# Designing a minibinder against a MerR family regulator

The target is a MerR family transcriptional regulator from Pseudomonadota.

Target sequence: MESHLTIDDVAKRTGLTAHTLRYYERVGLIAPIGRASGGQRRYVASDMAWIEFLLRLRTTHMPIGKMQAFAKLRGVGDATVPDRRRMLEEHLTEVLSEIELMRRSADALQAKIEYYRSVEQSLASNSLSDEGHADEHRKPIRARTRQTA

Starting binder: NKKEIRKTIKKLRKLARQIRKAIRKRRKALKKLAKLLKSGKASKEEIEETINRIQDLAIYIDWTVDDYEHAYTKLILLLAFQ

A model of the two together, with the target as the first chain:
Amino acid sequence: MESHLTIDDVAKRTGLTAHTLRYYERVGLIAPIGRASGGQRRYVASDMAWIEFLLRLRTTHMPIGKMQAFAKLRGVGDATVPDRRRMLEEHLTEVLSEIELMRRSADALQAKIEYYRSVEQSLASNSLSDEGHADEHRKPIRARTRQTA
Amino acid sequence: NKKEIRKTIKKLRKLARQIRKAIRKRRKALKKLAKLLKSGKASKEEIEETINRIQDLAIYIDWTVDDYEHAYTKLILLLAFQ
């Protein structure tokens, strides 16, 4: 557990820039980072775990102001655990709502795909009817009424 | 679904205000930097602090624009299901 990371190490691991990491510190998203004797930042395992959690909040589009409020509460200590839990529950509700919206979008795409398959069968039947004057006896014809507005 | 559309429009308006405010603040900081550099008397520390503030505002603006684009995409999807 001796692995101390430089700001460049953390940047590589997280995909953030060193400037963005310093910004996180300046705006209170992470607590002040300890310094080595040479003055360079030294990140520890708990700092990494916290930064990775912040990135999950960011990826799910928690507003920066709420992320700052959450980080401030964390800095107060265990007395704020109920408040932090409520913040995460509220955010999760929003995330689940967005997942459901995307699922509904996927359903609409599925329905459009099935409609286009029926149109393709109609077009194939019309094409086979034009060529079927030649010699085809088997005609898997499928006629469809209009389903598109 | 109309309730969610209204909430999303309200969120877009709030984000737009935050972006405009941050752009104004960044423009002010750029003007301050120009004055500091022209004077030739400003400390290295004061110049560095002003540069850091300009960069921090750029990060905040980029972050907030990304959130705006996300909310806008959500609005388009919600309207598609009306």
């Amino acid at each position: 557990m001796e692995s101390h990371l430089t700001i460049d190490d953390v940047a590589k691991r997280t995909g953030l820039t060193a400037h963005t990491l310093r910004y996180y510190e300046r705006v209170g998203l992470i607590a002040p980072i300890g310094r080595a004797s040479g003055g360079q930042r030294r990140y520890v395992a708990s700092d990494m775990a916290w930064i990775e959690f912040l990135l999950r909040l960011r990826t799910t589009h928690m507003p920066i102001g709420k992320m700052q409020a959450f980080a401030k509460l964390r800095g107060v200590g265990d007395a704020t655990v109920p408040d932090r839990r409520r913040m995460l529950e509220e955010h999760l509700t929003e995330v689940l709502s967005e997942i459901e919206l995307m699922r509904r979008s996927a359903d609409a795409l599925q329905a459009k795909i099935e409609y286009y398959r029926s149109v393709e069968q109609s077009l194939a039947s019309n094409s086979l009817s034009d060529e079927g004057h030649a010699d085809e006896h088997r005609k898997p014809i499928r006629a469809r009424t209009r389903q598109t507005a | 679904n109309k309730k969610e559309i209204r909430k999303t429009i309200k969120k877009l308006r709030k984000l737009a205000r935050q972006i405009r405010k941050a752009i104004r603040k960044r423009r002010k900081a750029l003007k301050k930097l120009a004055k500091l550099l022209k004077s030739g008397k400003a400390s290295k520390e004061e110049i560095e602090e002003t540069i850091n503030r300009i960069q921090d505002l750029a990060i905040y603006i980029d972050w907030t624009v990304d959130d705006y684009e996300h909310a806008y995409t959500k609005l388009i999807l919600l309207l598609a299901f009306q």

All structures and outcomes here were computed, and none has been tested experimentally.

## Design 1

The Asp66→His/Lys74→Tyr variant was predicted to bind less readily than the starting binder and was dropped. Both mutations, in the binder's second helix, removed salt bridges: Asp66's to target Arg58, and Lys74's to target Glu94 and Glu98. Tyrosine's contacts with target Glu98 and Leu101 apparently did not compensate.

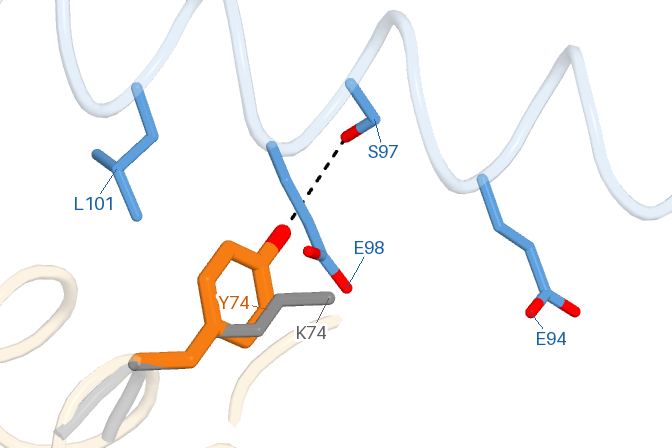
Lys74→Tyr near target Glu94, Glu98 and Leu101, with the old side chain gray, the new one orange and target residues blue. Here and below, any dashes link polar atoms that lie close in one sampled model; the text follows the consensus of the predictions, so the two can differ.

## Design 2

Predicted binding by Gln55→Met/Ile59→Val/Leu77→Phe/Leu78→Tyr trailed that of the starting binder. Methionine lost glutamine's hydrogen bond to target His19, and the shorter valine kept target Tyr23 but lost His19 and Thr20. The new aromatics still met target Leu101, with Phe77 also reaching Met102.

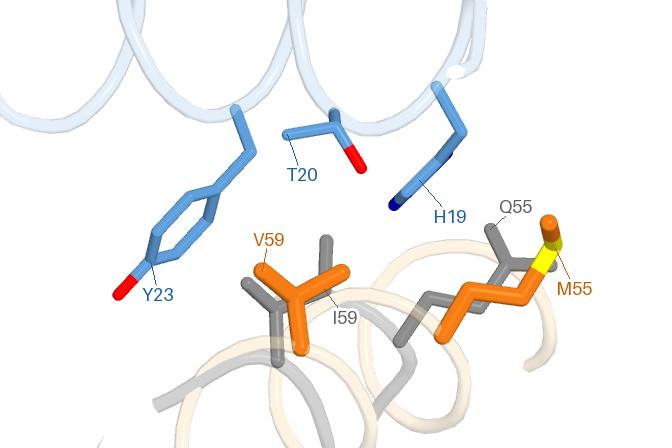
Ile59→Val and Gln55→Met beside target His19, Thr20 and Tyr23.

## Design 3

Asp56→Ile/Phe81→Asp produced much looser predicted binding than the starting binder. Isoleucine lay against target Tyr23 and Arg26 but could not keep aspartate's salt bridge to that arginine. Near the binder's C-terminus, Asp81 traded the ring's packing against target Arg104 and Ser105 for a salt bridge to Arg104.

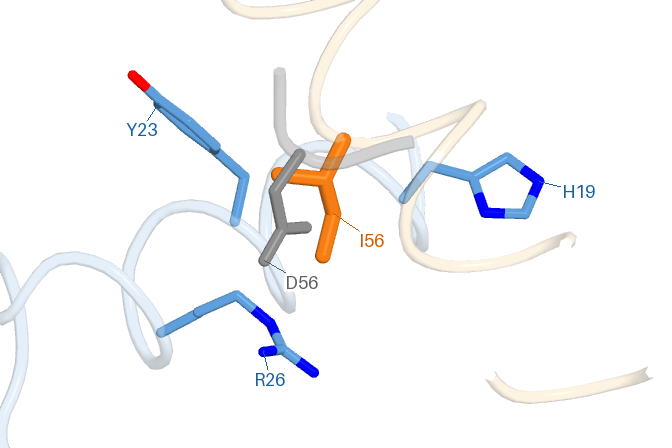
Asp56→Ile beside target Tyr23 and Arg26.

## Design 4

The Asp56→Ala/Asp66→Glu variant was expected to bind less readily than the starting binder. Glu66 preserved the salt bridge to target Arg58, whereas Ala56 touched only target Tyr23. Losing the bridge to target Arg26 may have contributed, as may losing binder Gln55's hydrogen bond.

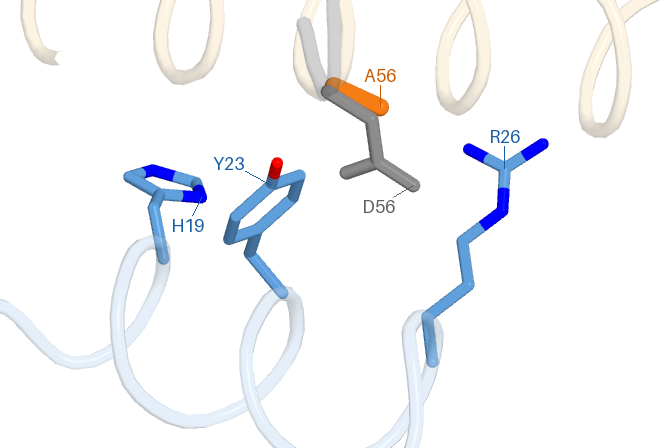
Asp56→Ala near target His19, Tyr23 and Arg26.

## Design 5

Modelled binding by Ile59→Met/Leu78→Ile fell short of the starting binder's. Both residues kept their target partners, but binder Asn52, Gln55 and Lys74 each lost an interaction. Changing hydrophobic shape may have shifted how the helix sat.

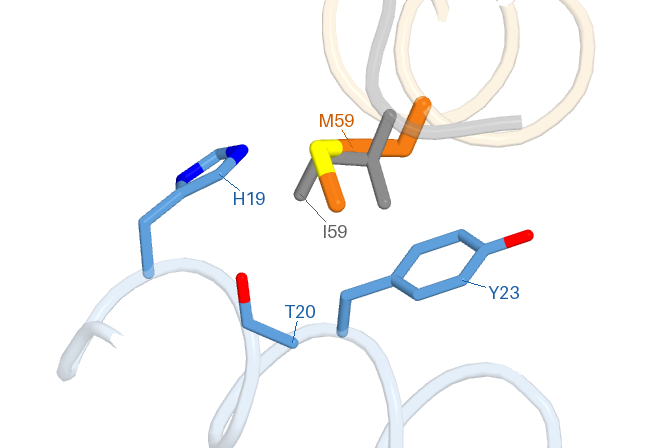
Ile59→Met against target His19, Thr20 and Tyr23.

## Design 6

Trp63→Tyr/Asp67→Asn gave predicted binding about equal to the starting binder's and was not kept. Midway along the second helix, tryptophan had nestled among target Tyr23, Tyr24, Leu29, Arg58, Ile64 and Met67. The smaller tyrosine retained Arg58, Ile64 and Met67, and hydrogen-bonded to the target's Met62 backbone. That bond may have helped offset the reduced packing and the loss of Asp67's salt bridge to target Arg58.

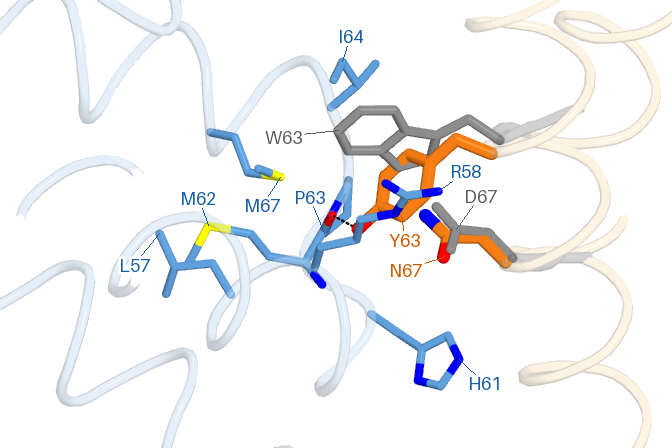
Trp63→Tyr and Asp67→Asn near target Arg58, Met62, Ile64 and Met67.

## Design 7

The Ile59→Ser/Asp67→Trp/His70→Ser/Leu77→Ile variant was predicted to bind far less readily than the starting binder. The model could not place it reliably, so its contacts are unknown. The serines replaced a hydrophobic contact residue and a histidine that had hydrogen-bonded to target His61 and Glu98, but no single mutation can be blamed.

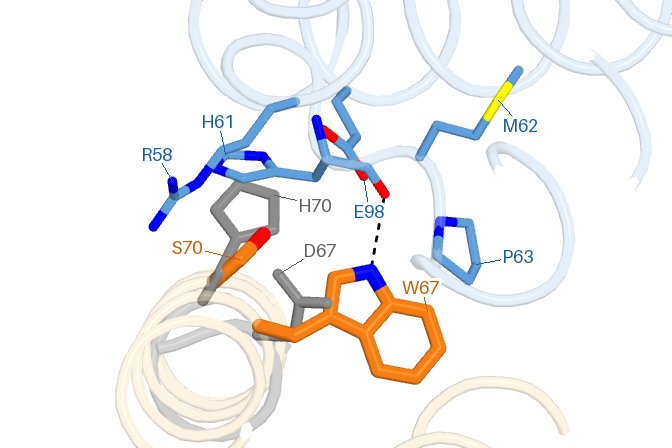
Asp67→Trp and His70→Ser with target Arg58, His61 and Glu98.

## Design 8

Computed binding by Ile59→Met/Tyr60→Asn/Leu77→Phe/Leu78→Ile lagged far behind the starting binder's. Tyr60 had rested against target Ile64, while the small, polar asparagine only grazed target Tyr23. Binder Lys74 also lost target Glu98. The drop exceeded that of design 5, which shared Met59 and Ile78, implicating Asn60, Phe77 or both.

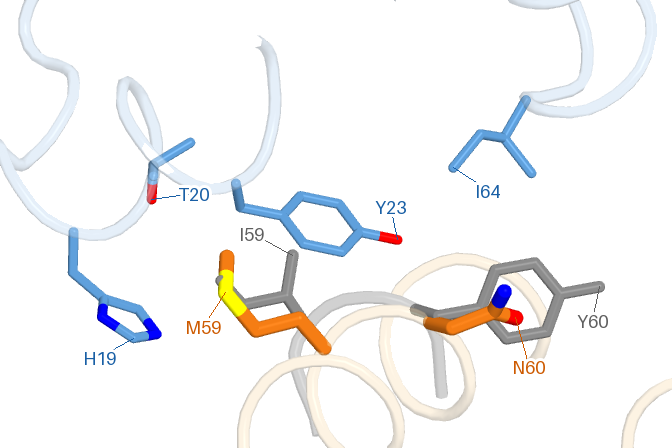
Ile59→Met and Tyr60→Asn near target His19, Tyr23 and Ile64.

## Design 9

Ile54→Val/Thr64→Leu produced tighter predicted binding than the starting binder and became the best design so far. Neither second-helix position touched the target steadily before or after, so contacts do not explain the gain. Leucine favors helices more than threonine does and may have steadied the binder.

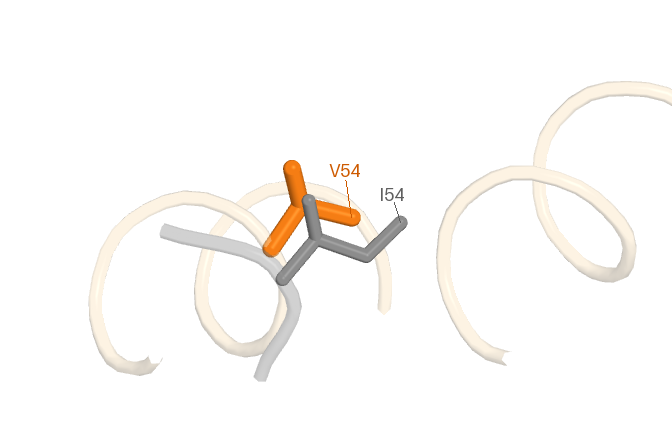
Ile54→Val, with no target residue close enough to draw.

## Design 10

The Thr8→Ile/Gln55→Glu/Tyr60→Met/Leu77→Ala variant was expected to bind far less readily than the best design so far. Glu55 kept the hydrogen bond to target His19, Ala77 met target Leu101, and first-helix Ile8 made no steady contact. Met60 lost target Ile64, as Asn60 had, suggesting that the tyrosine ring matters.

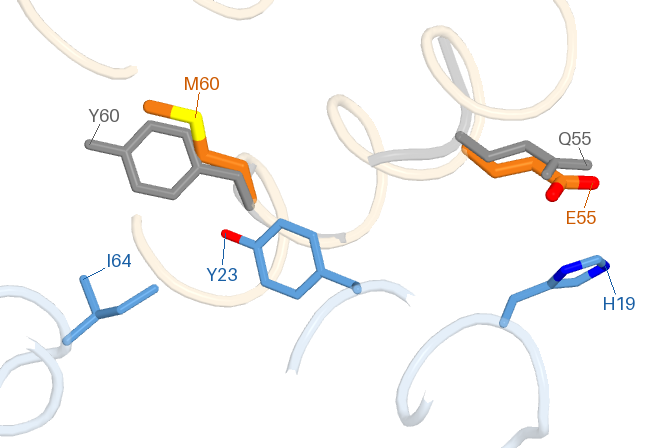
Gln55→Glu and Tyr60→Met near target His19, Tyr23 and Ile64.

## Design 11

Predicted binding by Asp56→Glu/Leu78→Ala fell far below that of the best design so far. Glutamate preserved the salt bridge to target Arg26, but alanine hardly reached target Leu101. Binder Gln55 and Tyr60 also lost their packing against target His19 and Ile64, respectively.

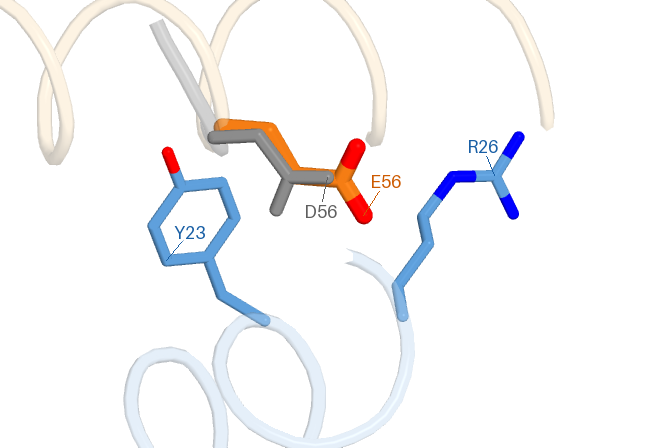
Asp56→Glu beside target Tyr23 and Arg26.

## Design 12

Asp56→Glu/Leu78→Tyr gave much looser modelled binding than the best design so far. Tyrosine maintained contact with target Leu101 and glutamate bridged to target Arg26, yet binder Gln55 lost its hydrogen bond. With both a small and a large residue at 78 faring poorly, the shared Glu56 became a suspect, perhaps because of its extra length.

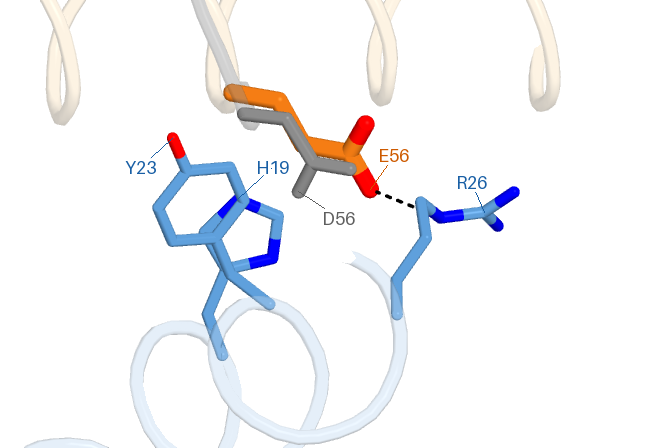
Asp56→Glu near target His19, Tyr23 and Arg26.

## Design 13

The Ile23→Thr/Ile51→Thr/Leu77→Met/Phe81→Leu variant was predicted to bind more readily than the best design so far, and replaced it. Leu77 had only skimmed the target, whereas flexible methionine settled against target Leu101 and Met102. Leu81 kept target Arg104 but lost Ser105, and neither threonine made steady contact. Better hydrophobic fit at 77 is plausible, though no variant isolated it.

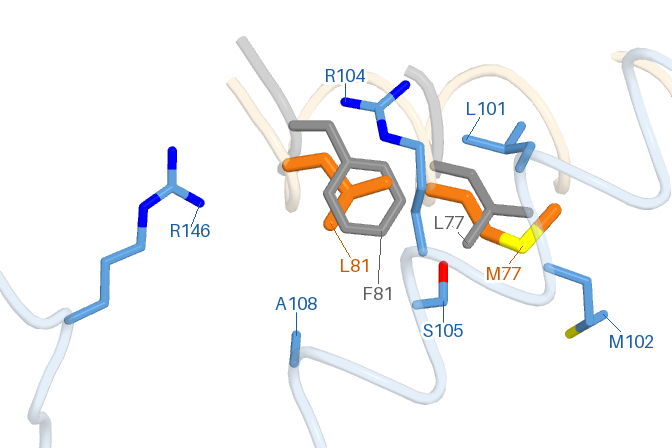
Phe81→Leu and Leu77→Met near target Leu101, Met102 and Arg104.

## Design 14

Computed binding by Asp56→Glu/Ile59→Gln fell well short of the best design so far. Gln59 retained target His19 and Tyr23 and added a hydrogen bond to His19's backbone, while binder Gln55 lost its own bond to that histidine. Glu56 again accompanied a large drop despite an intact salt bridge, so charge alone seemed insufficient.

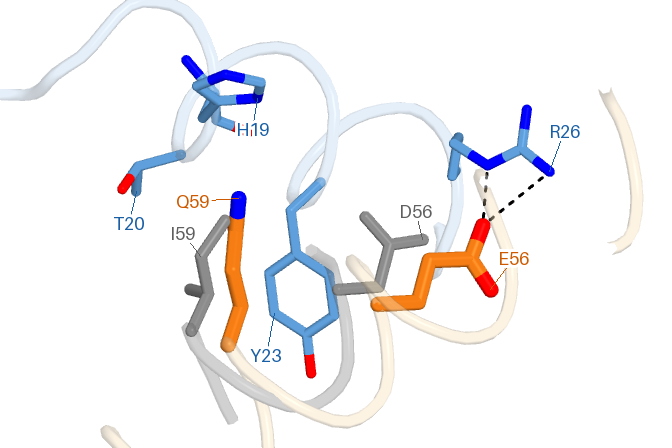
Ile59→Gln and Asp56→Glu beside target His19, Tyr23 and Arg26.

## Design 15

Asn52→Asp/Gln55→Lys produced predicted binding similar to that of the best design so far and was not kept. Asp52 turned a simple contact with target Arg26 into a salt bridge. Lys55 touched target His19 without a hydrogen bond, but binder Asp56 gained one, so the changes may have balanced out.

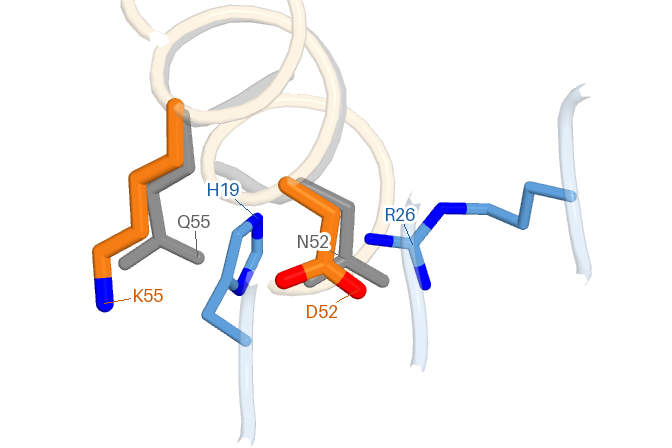
Asn52→Asp and Gln55→Lys beside target His19 and Arg26.

## Design 16

The Lys7→Val/Asn52→Val/Ile59→Pro/Leu81→Asp variant was expected to bind less readily than the best design so far. Val7 lost a faint contact with target Glu94, while Val52 and Pro59 kept their target partners, though proline may have strained the helix. Asp81 again exchanged packing for a salt bridge to target Arg104, with no evident benefit.

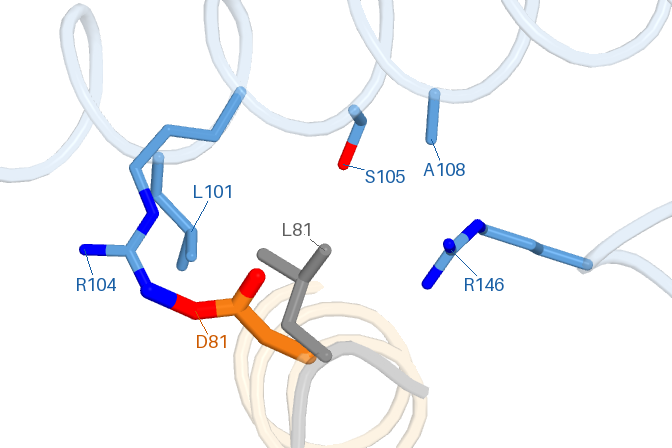
Leu81→Asp near target Arg104 and Ser105.

## Design 17

Modelled binding by Ala16→Gly/Asn52→Asp resembled that of the best design so far, which stayed in place. Position 16, in the first helix, made no steady target contact. Asp52 only brushed target His19 and Arg26, suggesting that its salt bridge in design 15 was not dependable.

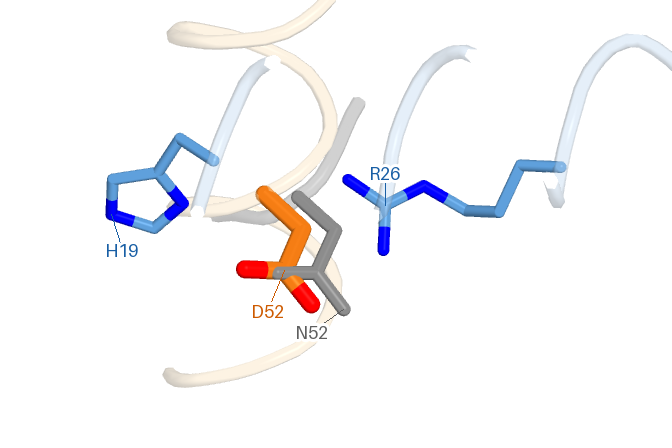
Asn52→Asp near target His19 and Arg26.

## Design 18

Ala16→Gly/Arg26→Tyr in the binder gave roughly the same predicted binding as the best design so far and was not adopted. Neither first-helix position engaged the target steadily before or after, consistent with the lack of change.

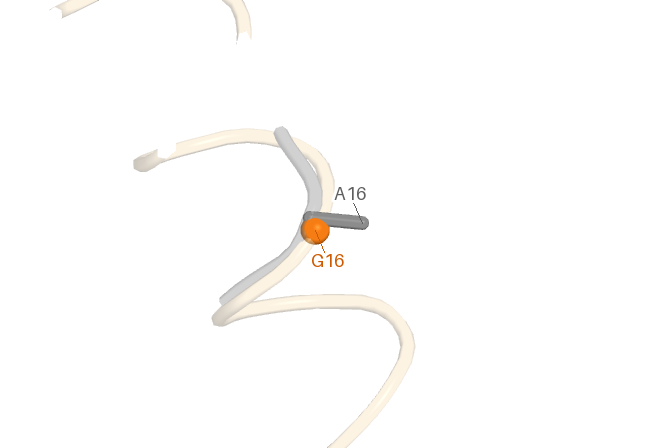
Ala16→Gly, with no target residue within drawing range.

## Design 19

The Asp56→Trp/Asp66→Thr variant was predicted to bind less readily than the best design so far. Tryptophan lay against target Tyr23 and Arg26 without the salt bridge, and binder Asn52 lost that arginine too. Position 66 had only marginal contact with target Arg58 before and after, making Trp56 the likelier cause.

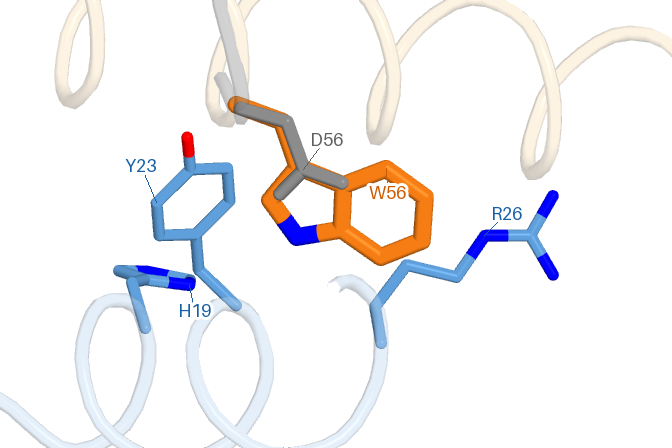
Asp56→Trp beside target Tyr23 and Arg26.

## What the predictions favor

Design 13 was the best overall, with tighter predicted binding than the start and a confidently modelled interface. It carried Ile23→Thr/Ile51→Thr/Ile54→Val/Thr64→Leu/Leu77→Met/Phe81→Leu.

Final binder: NKKEIRKTIKKLRKLARQIRKATRKRRKALKKLAKLLKSGKASKEEIEETTNRVQDLAIYIDWLVDDYEHAYTKLIMLLALQ

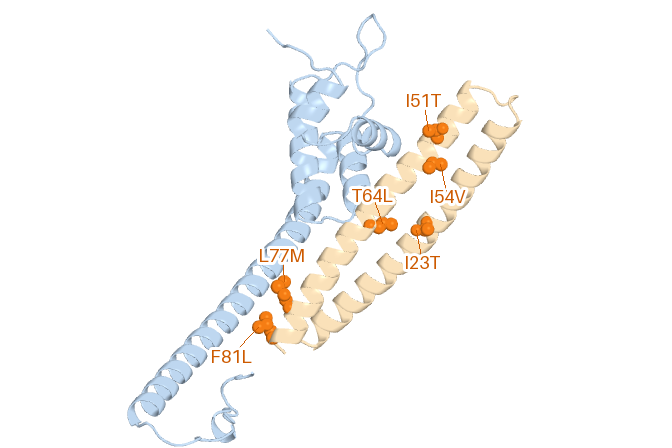
The final complex, with the target pale blue, the binder pale orange and side chains that differ from the start as orange spheres.

The predictions favor an interface carried by the binder's second helix, although mutations always came in groups, so individual preferences remain inferences. At one end, they favor short, acidic Asp56 against target Arg26, a hydrogen-bonding partner such as Gln55 for target His19, and hydrophobic Ile59 against His19 and Tyr23. In the middle, they favor aromatics at 60 and 63 around target Ile64, with either tryptophan or tyrosine tolerated at 63.

Farther along, they favor keeping polar His70 for target His61 and Glu98, and positive Lys74 for target Glu94. Hydrophobic Met77, Leu78 and Leu81 suit the surface formed by target Leu101, Met102 and Arg104. Positions without steady contacts are also worth varying, as design 9 showed.

The changes to avoid are replacing Asp56, even with glutamate, replacing Ile59 or Leu78, removing the ring at 60, and putting aspartate at 81. Every design containing one of these had weaker predicted binding.